The target is the ribonuclease VapC from an alphaproteobacterium, possibly a single domain of it. VapC proteins are the toxin halves of bacterial toxin-antitoxin pairs.

Target sequence: MAFLIDTNIAIHARDGTEAVLDKLAEHSGAVLLSALSLAELQRGLYKDPVYTGLRQARLNILLPHIPILPFDAAAAEAYGQIIAICGWVKGRDYDRMIAAHAISTGSILVTNNLADFSDIPGLRLEDWTR

The starting design is a minibinder of 71 residues, built around two helices joined by a loop.

Starting binder sequence: QKEKEEEAKKEFKKQIKKYFEMLEDYFDKGKDDEGSDSEDSREKTEKELEELAKELQERMRKAEERLRRRQ

All structures and binding outcomes described here are computed predictions, not measurements, and no experiment has tested them.

In the model, the binder lies against two helical stretches of the target, one running from A13 to E26 and the other from P49 to H65, with S28 and G29 in a loop at one edge. Its first helix supplies most of the contacts. F12 rests on the target's A25 and H65, I16 on L21 and L62, F20 on R14, G16, R58 and L62, L23 on A57 and R58, and F27 on G53 and L54. Around this greasy strip sit charges: K13 forms salt bridges with the target's E18 and D22, K17 with E18, and E24 with R58. K9 packs against A25 and E26, and Y19 against I61. The second helix adds Q57 and M60, both touching I61, and E64, which hydrogen-bonds to S28 and H65. M60 also reaches H65.

Each candidate below alters the incumbent, meaning the best design so far, which at first is the starting design.

The first candidate carries F20->E. In the first helix, F20 covers the target's R14, G16, R58 and L62. The change is disfavored by the calculation, and the incumbent stays. The model no longer places the binder with confidence, so no new contacts can be read. A likely reason is that a charged side chain cannot replace the ring's greasy contact with L62, even with two arginines nearby.

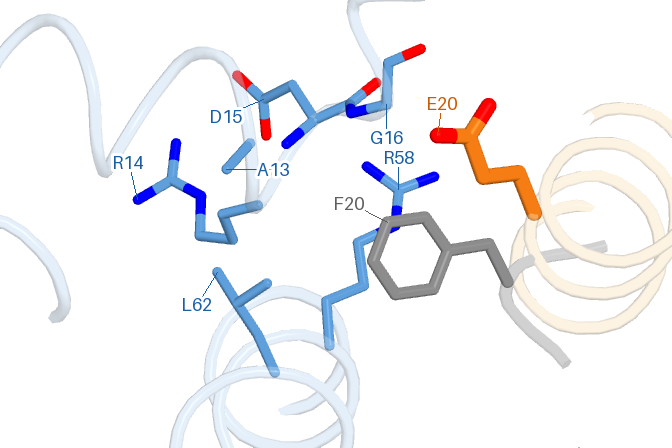
F20->E, with the old side chain in gray, the new one in orange and the target's residues, including R14, G16, R58 and L62, in blue. Each close-up shows one of several predicted models, with close polar atoms joined by dashes; some don't hold up in repeat predictions, and the text doesn't count them.

The next candidate joins two changes in the first helix, L23->Y/F27->I. L23 packs on the target's A57 and R58, and F27 on G53 and L54. Together they are predicted to weaken binding, and the incumbent is kept. The modeled placement again becomes unreliable. Both new side chains are still largely hydrophobic, so altered size and shape may matter, but the pair does not show which change is responsible.

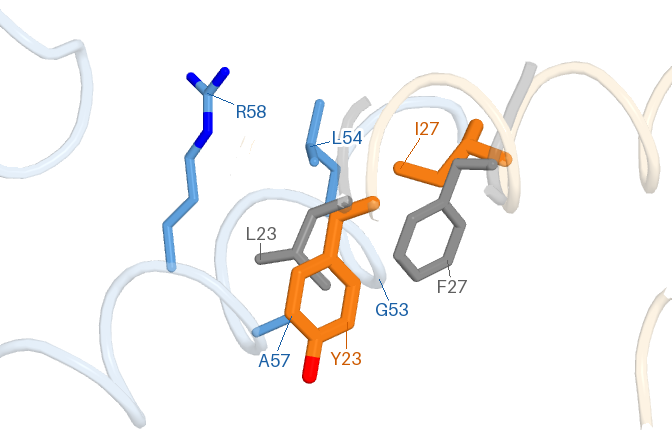
L23->Y/F27->I laid onto the earlier design's pose, near the target's G53, L54, A57 and R58.

Now comes Y19->Q. Y19, also in the first helix, lays its ring on the target's I61. This change is favored by the calculation and is carried forward. Q19 hardly meets I61, but the binder's F20 and L23 now pack there, while F12 gains L24. F27 loses G53, and M60 loses I61. Perhaps the smaller, more polar side chain leaves I61 to its hydrophobic neighbors.

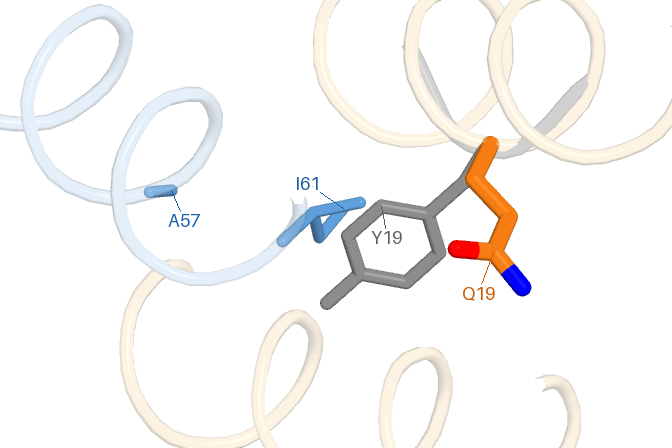
Y19->Q beside the target's A57 and I61.

F20->Y returns to the first helix's central aromatic residue, which now touches the target's R14, G16, R58, I61 and L62. The calculation calls it a near tie, so the incumbent remains. Y20 hydrogen-bonds to the backbone of A13 and keeps R14, G16 and R58, but gives up I61 and L62; the binder's I16 also loses L62. The polar gain and the hydrophobic loss may roughly cancel.

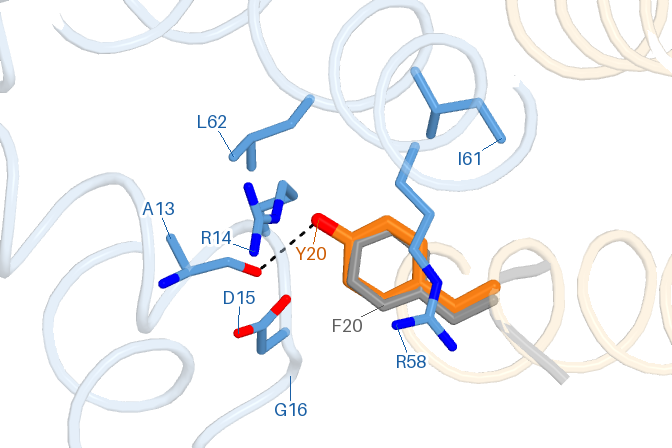
F20->Y near the target's A13, R14, G16, R58, I61 and L62.

In K13->R, one positive side chain replaces another. K13 sits in the first helix, bridging to the target's E18 and D22 and packing on D22. The change is disfavored by the calculation and is not kept. R13 holds its salt bridge and packing with D22 but loses the bridge to E18. That lost charge pairing is a plausible cause.

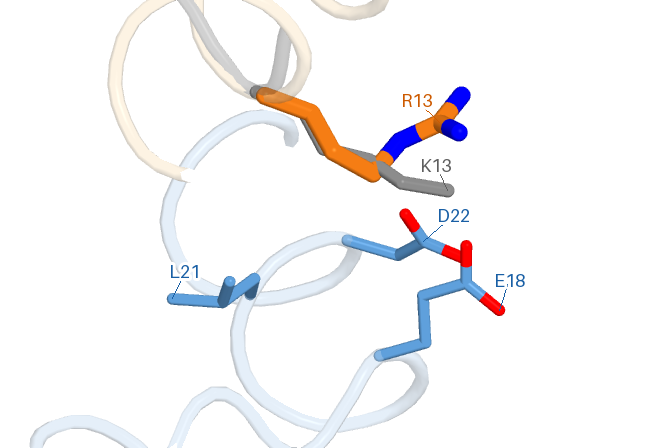
K13->R facing the target's E18, L21 and D22.

F12->K puts a charge where the first helix has an aromatic ring touching the target's L24, A25 and H65. It is predicted to weaken binding greatly, and the incumbent stands. The model finds no dependable placement for the binder. Lysine's charge is probably a poor match for the hydrophobic surface of L24 and A25.

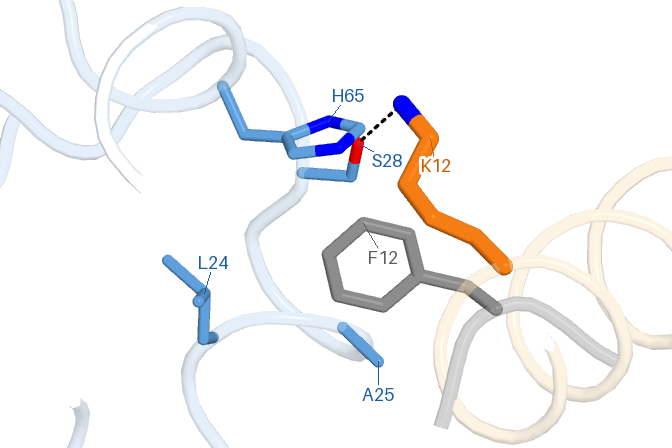
F12->K near the target's L24, A25, S28 and H65.

The following candidate changes both helices, with K17->M/M60->L. K17, in the first, makes a salt bridge with the target's E18; M60, in the second, packs on H65. The pair is strongly favored by the calculation and becomes the new incumbent. M17 now packs on L21, while L60 touches both I61 and H65. Nearby, E64 gains a hydrogen bond to S28 and packs on H65, and L67 reaches S28, though F12 loses L24. Extra hydrophobic contact may outweigh the lost salt bridge, but the two changes were not separated.

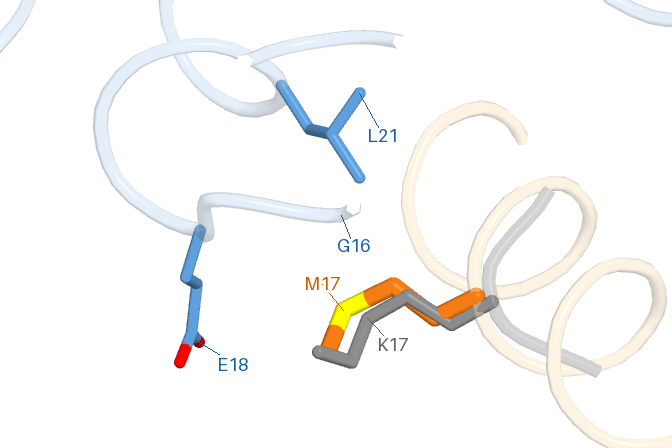
K17->M near the target's G16, E18 and L21.

I16->E replaces a hydrophobic residue of the first helix that packs between the target's L21 and L62. The change is strongly disfavored by the calculation, and the incumbent remains. Confidence in the modeled placement is lost. Setting a negative charge against two leucines is the probable fault.

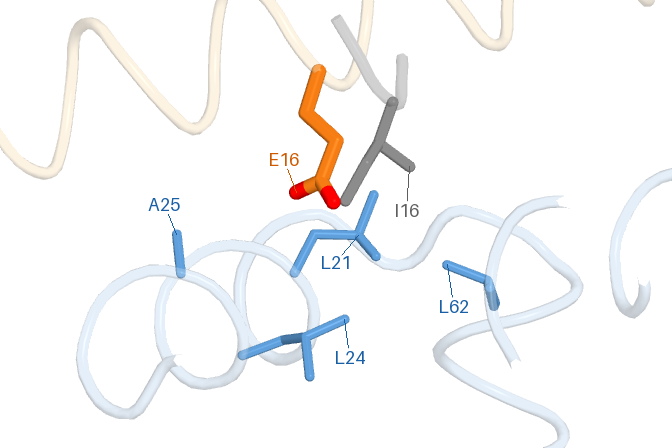
I16->E laid onto the earlier design's pose, near the target's L21, L24, A25 and L62.

E24->Q removes a charge but keeps a polar side chain of similar size. In the first helix, E24 forms a salt bridge with the target's R58. The change is predicted to strengthen binding, and Q24 enters the incumbent. It hydrogen-bonds to R58, while the binder's R68 loses a hydrogen bond to the backbone of S28. These contacts do not explain why giving up an ionic pair should help.

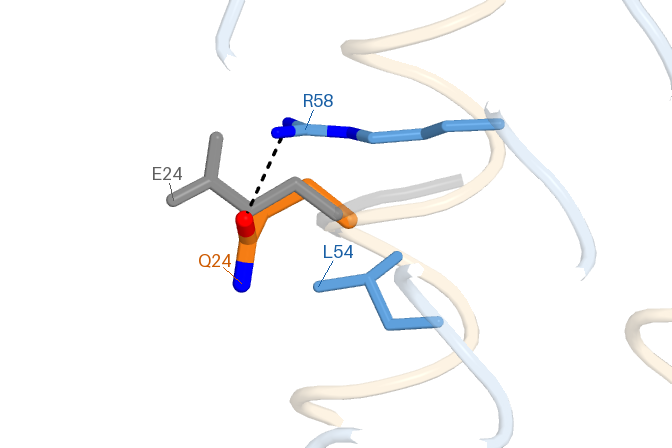
E24->Q beside the target's L54 and R58.

E50->A lies in the second helix, where E50 only grazes the target's N60. The calculation favors the change, which is carried forward. A50 makes no lasting contact with the target, so the interface offers no direct explanation. Alanine's good fit within a helix might contribute.

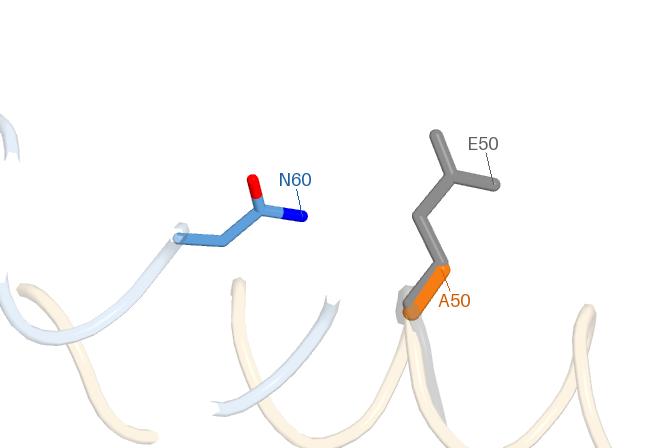
E50->A near the target's N60.

A candidate with D37->N/Q57->A alters the loop and the second helix. D37 has no steady contact, whereas Q57 hydrogen-bonds to the backbone of the target's N60. The pair is predicted to weaken binding, so neither change is kept. N37 just brushes V50, and A57 packs on I61. K9 gains a hydrogen bond to the backbone of E26 and K13 gains L21, but L60 loses I61 and L67 loses A25 and S28. Losing the polar link to N60 may contribute, though the pair cannot assign blame.

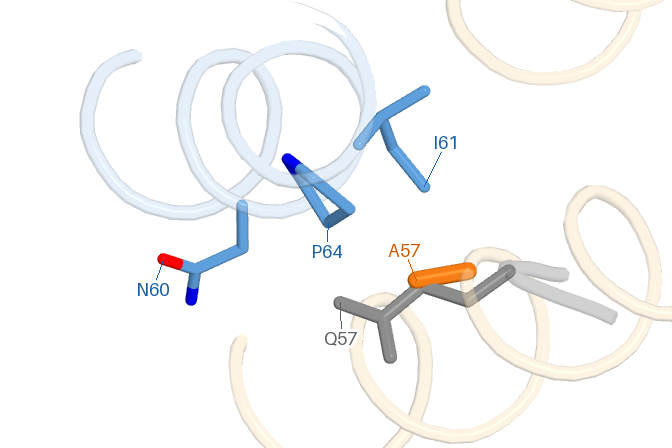
Q57->A near the target's N60, I61 and P64.

F12->W swaps one aromatic residue for a larger one, at the first-helix position that packs on the target's A25 and H65. It is strongly disfavored by the calculation, and F12 is retained. W12 touches L24 as well as A25 and H65, and K9, L56 and Q57 gain contacts with E26, I61 and N60. Against that, A53 and L60 lose I61, and E64 loses its hydrogen bond to S28. The bulkier ring may disturb the packing around it.

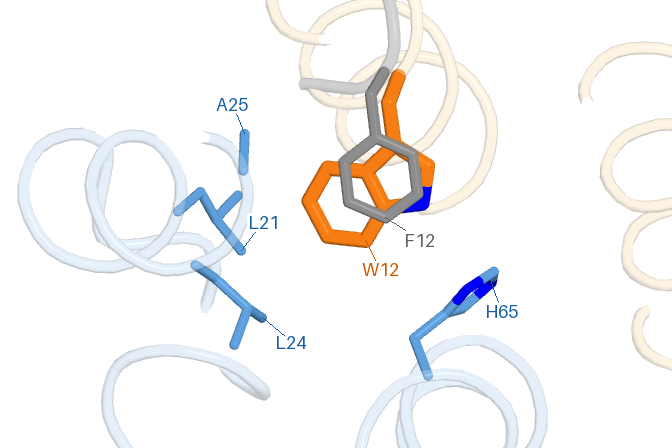
F12->W near the target's L21, L24, A25 and H65.

R61->A trims a long, charged side chain in the second helix that merely skims the target's H65. By the calculation it makes little difference, and the incumbent stays. A61 also skims H65, while R42 newly packs on V50. With so little contact before or after, a neutral result is unsurprising.

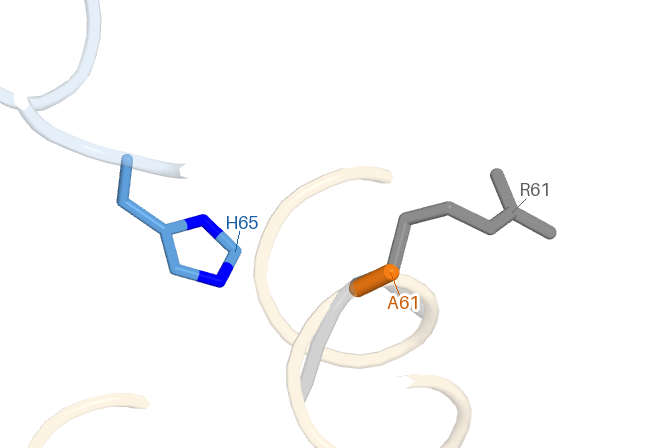
R61->A near the target's H65.

F12->M offers a flexible hydrophobic side chain in place of the ring on the target's A25 and H65. The change is predicted to weaken binding by a wide margin, and F12 stays. M12 keeps both contacts and adds S28. K9 gains a hydrogen bond to the backbone of E26, L56 gains I61 and Q57 gains P64, yet A53 and L60 lose I61 and E64 loses its hydrogen bond to S28. Hydrophobic character alone seems insufficient here; the size and rigidity of phenylalanine's ring may matter.

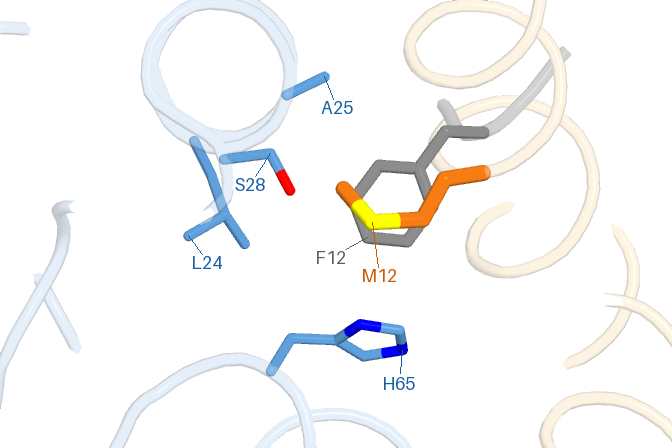
F12->M near the target's L24, A25, S28 and H65.

E46->A shortens a residue in the second helix that packs on the target's G53. It is disfavored by the calculation, and the incumbent is unchanged. A46 hardly reaches G53. R42 gains V50, but L67 loses A25 and S28, and R68 loses S28. The smaller side chain's reduced contact is a likely part of the cause.

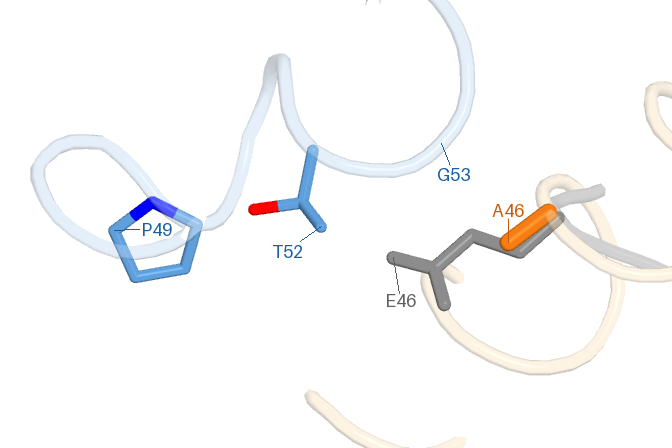
E46->A near the target's P49, T52 and G53.

R68->S works near the end of the second helix, where R68 packs on the target's S28 and G29. The change is predicted to weaken binding and is set aside. S68 makes no stable contact. K13 gains L21, and Q57 gains packing on N60 and I61, but L67 loses A25 and S28. Serine is shorter than arginine and lacks its positive charge, and either difference could matter.

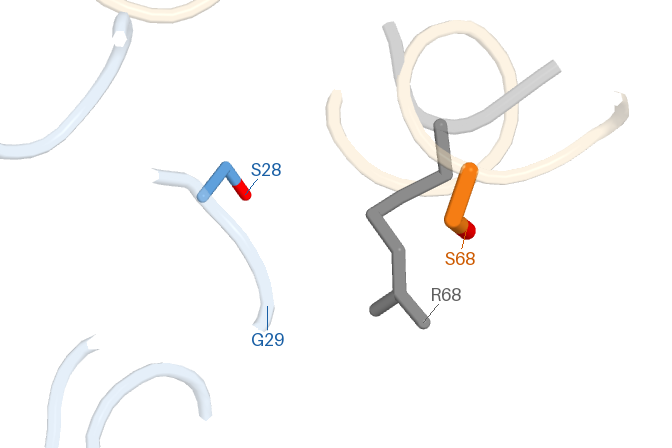
R68->S near the target's S28 and G29.

L23->Q tests a polar side chain where the first helix has a leucine on the target's A57 and R58. It is strongly disfavored by the calculation, and L23 remains. The binder's modeled position is no longer trustworthy. Glutamine's polarity probably makes it a poor substitute for leucine against A57.

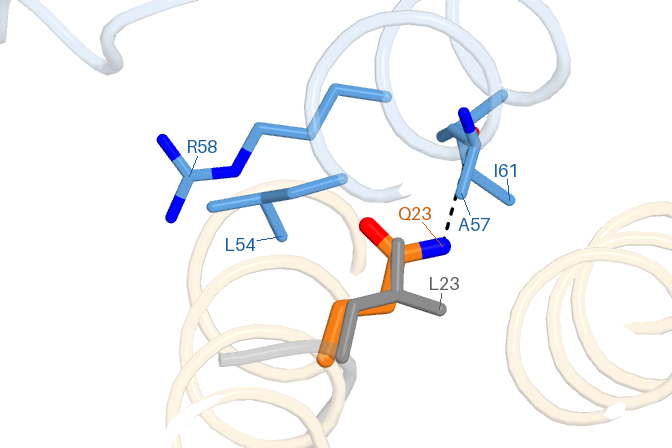
L23->Q near the target's L54, A57, R58 and I61.

F20->Y is tried again, now in the altered incumbent, where F20 packs on the target's R14, G16, R58, I61 and L62. The calculation again finds no clear difference, so F20 stays. Y20 hydrogen-bonds to the backbone of A13 and retains R14, G16 and R58, but loses I61 and L62. M17 gains G16 as I16 loses L62. As before, polar gain and hydrophobic loss may balance.

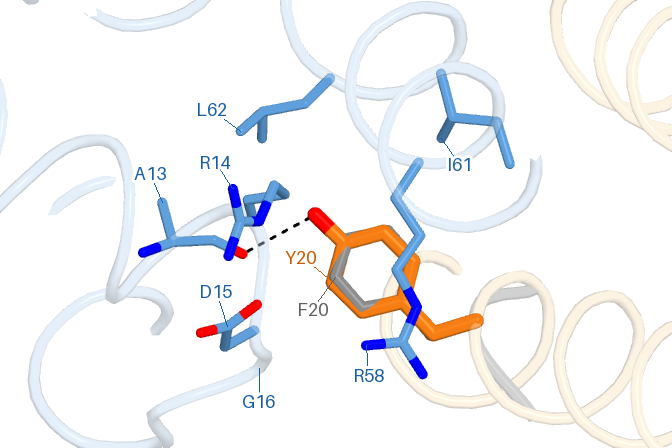
F20->Y in the later incumbent, near the target's A13, R14, G16, R58, I61 and L62.

R68->K keeps the positive charge at the second-helix position that touches the target's S28 and G29. It comes out level with the incumbent, which is retained. K68 has no steady contact of its own; K13 gains L21, while L67 loses A25 but not S28. The shared charge may explain why lysine is tolerated better than serine, though the contacts do not prove it.

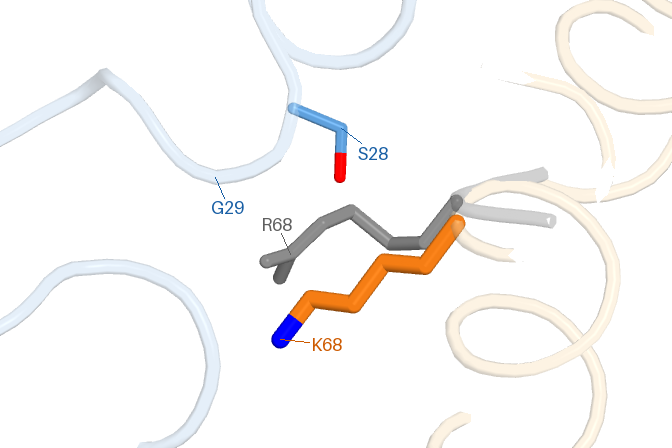
R68->K near the target's S28 and G29.

The overall best is therefore the incumbent carrying Y19->Q, K17->M/M60->L, E24->Q and E50->A. It is strongly favored over the starting design by the calculation, with a confidently modeled interface.

Final binder sequence: QKEKEEEAKKEFKKQIMKQFEMLQDYFDKGKDDEGSDSEDSREKTEKELAELAKELQERLRKAEERLRRRQ

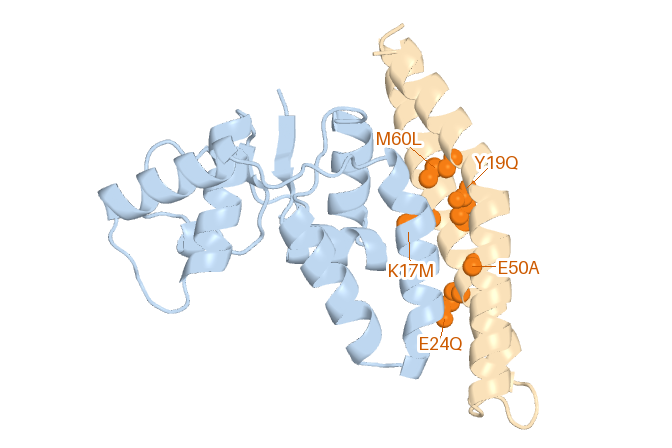
The whole final complex, with the target in pale blue, the binder in pale orange and the side chains that differ from the start as orange spheres.

What this target wants, according to the predictions, is a hydrophobic strip along the binder's first helix, bordered by selected polar contacts. Position 12, over A25 and H65, favors phenylalanine: lysine, tryptophan and methionine all fare much worse. Position 16 needs a hydrophobic side chain between L21 and L62, and glutamate is a poor choice. Position 20 accepts phenylalanine or tyrosine but not glutamate. Leucine suits position 23, against A57 and R58, where glutamine does badly. The setback with tyrosine there came alongside F27->I, so it settles neither position.

At the polar border, lysine at position 13 is preferred to arginine, apparently because it serves both E18 and D22. Charge is not always an advantage: glutamine is favored over glutamate at position 24, beside R58. Glutamine is also favored over tyrosine at position 19, near I61. Methionine at 17 and leucine at 60 are favored as a pair, with their separate shares unknown.

On the second helix, position 46 favors glutamate over alanine near G53, and position 68 favors a positive side chain over serine near S28 and G29. Keeping glutamine at 57, by the backbone of N60, is sensible but less certain, since its replacement was tested only together with D37->N. Alanine is favored at position 50 and tolerated at 61, where the original side chains scarcely touch the target.

The main things to avoid are charged side chains at positions 12, 16 and 20, and the assumption that more contacts mean a better design. Tryptophan at position 12 touches more of the target than phenylalanine does, yet it is predicted to bind much less well.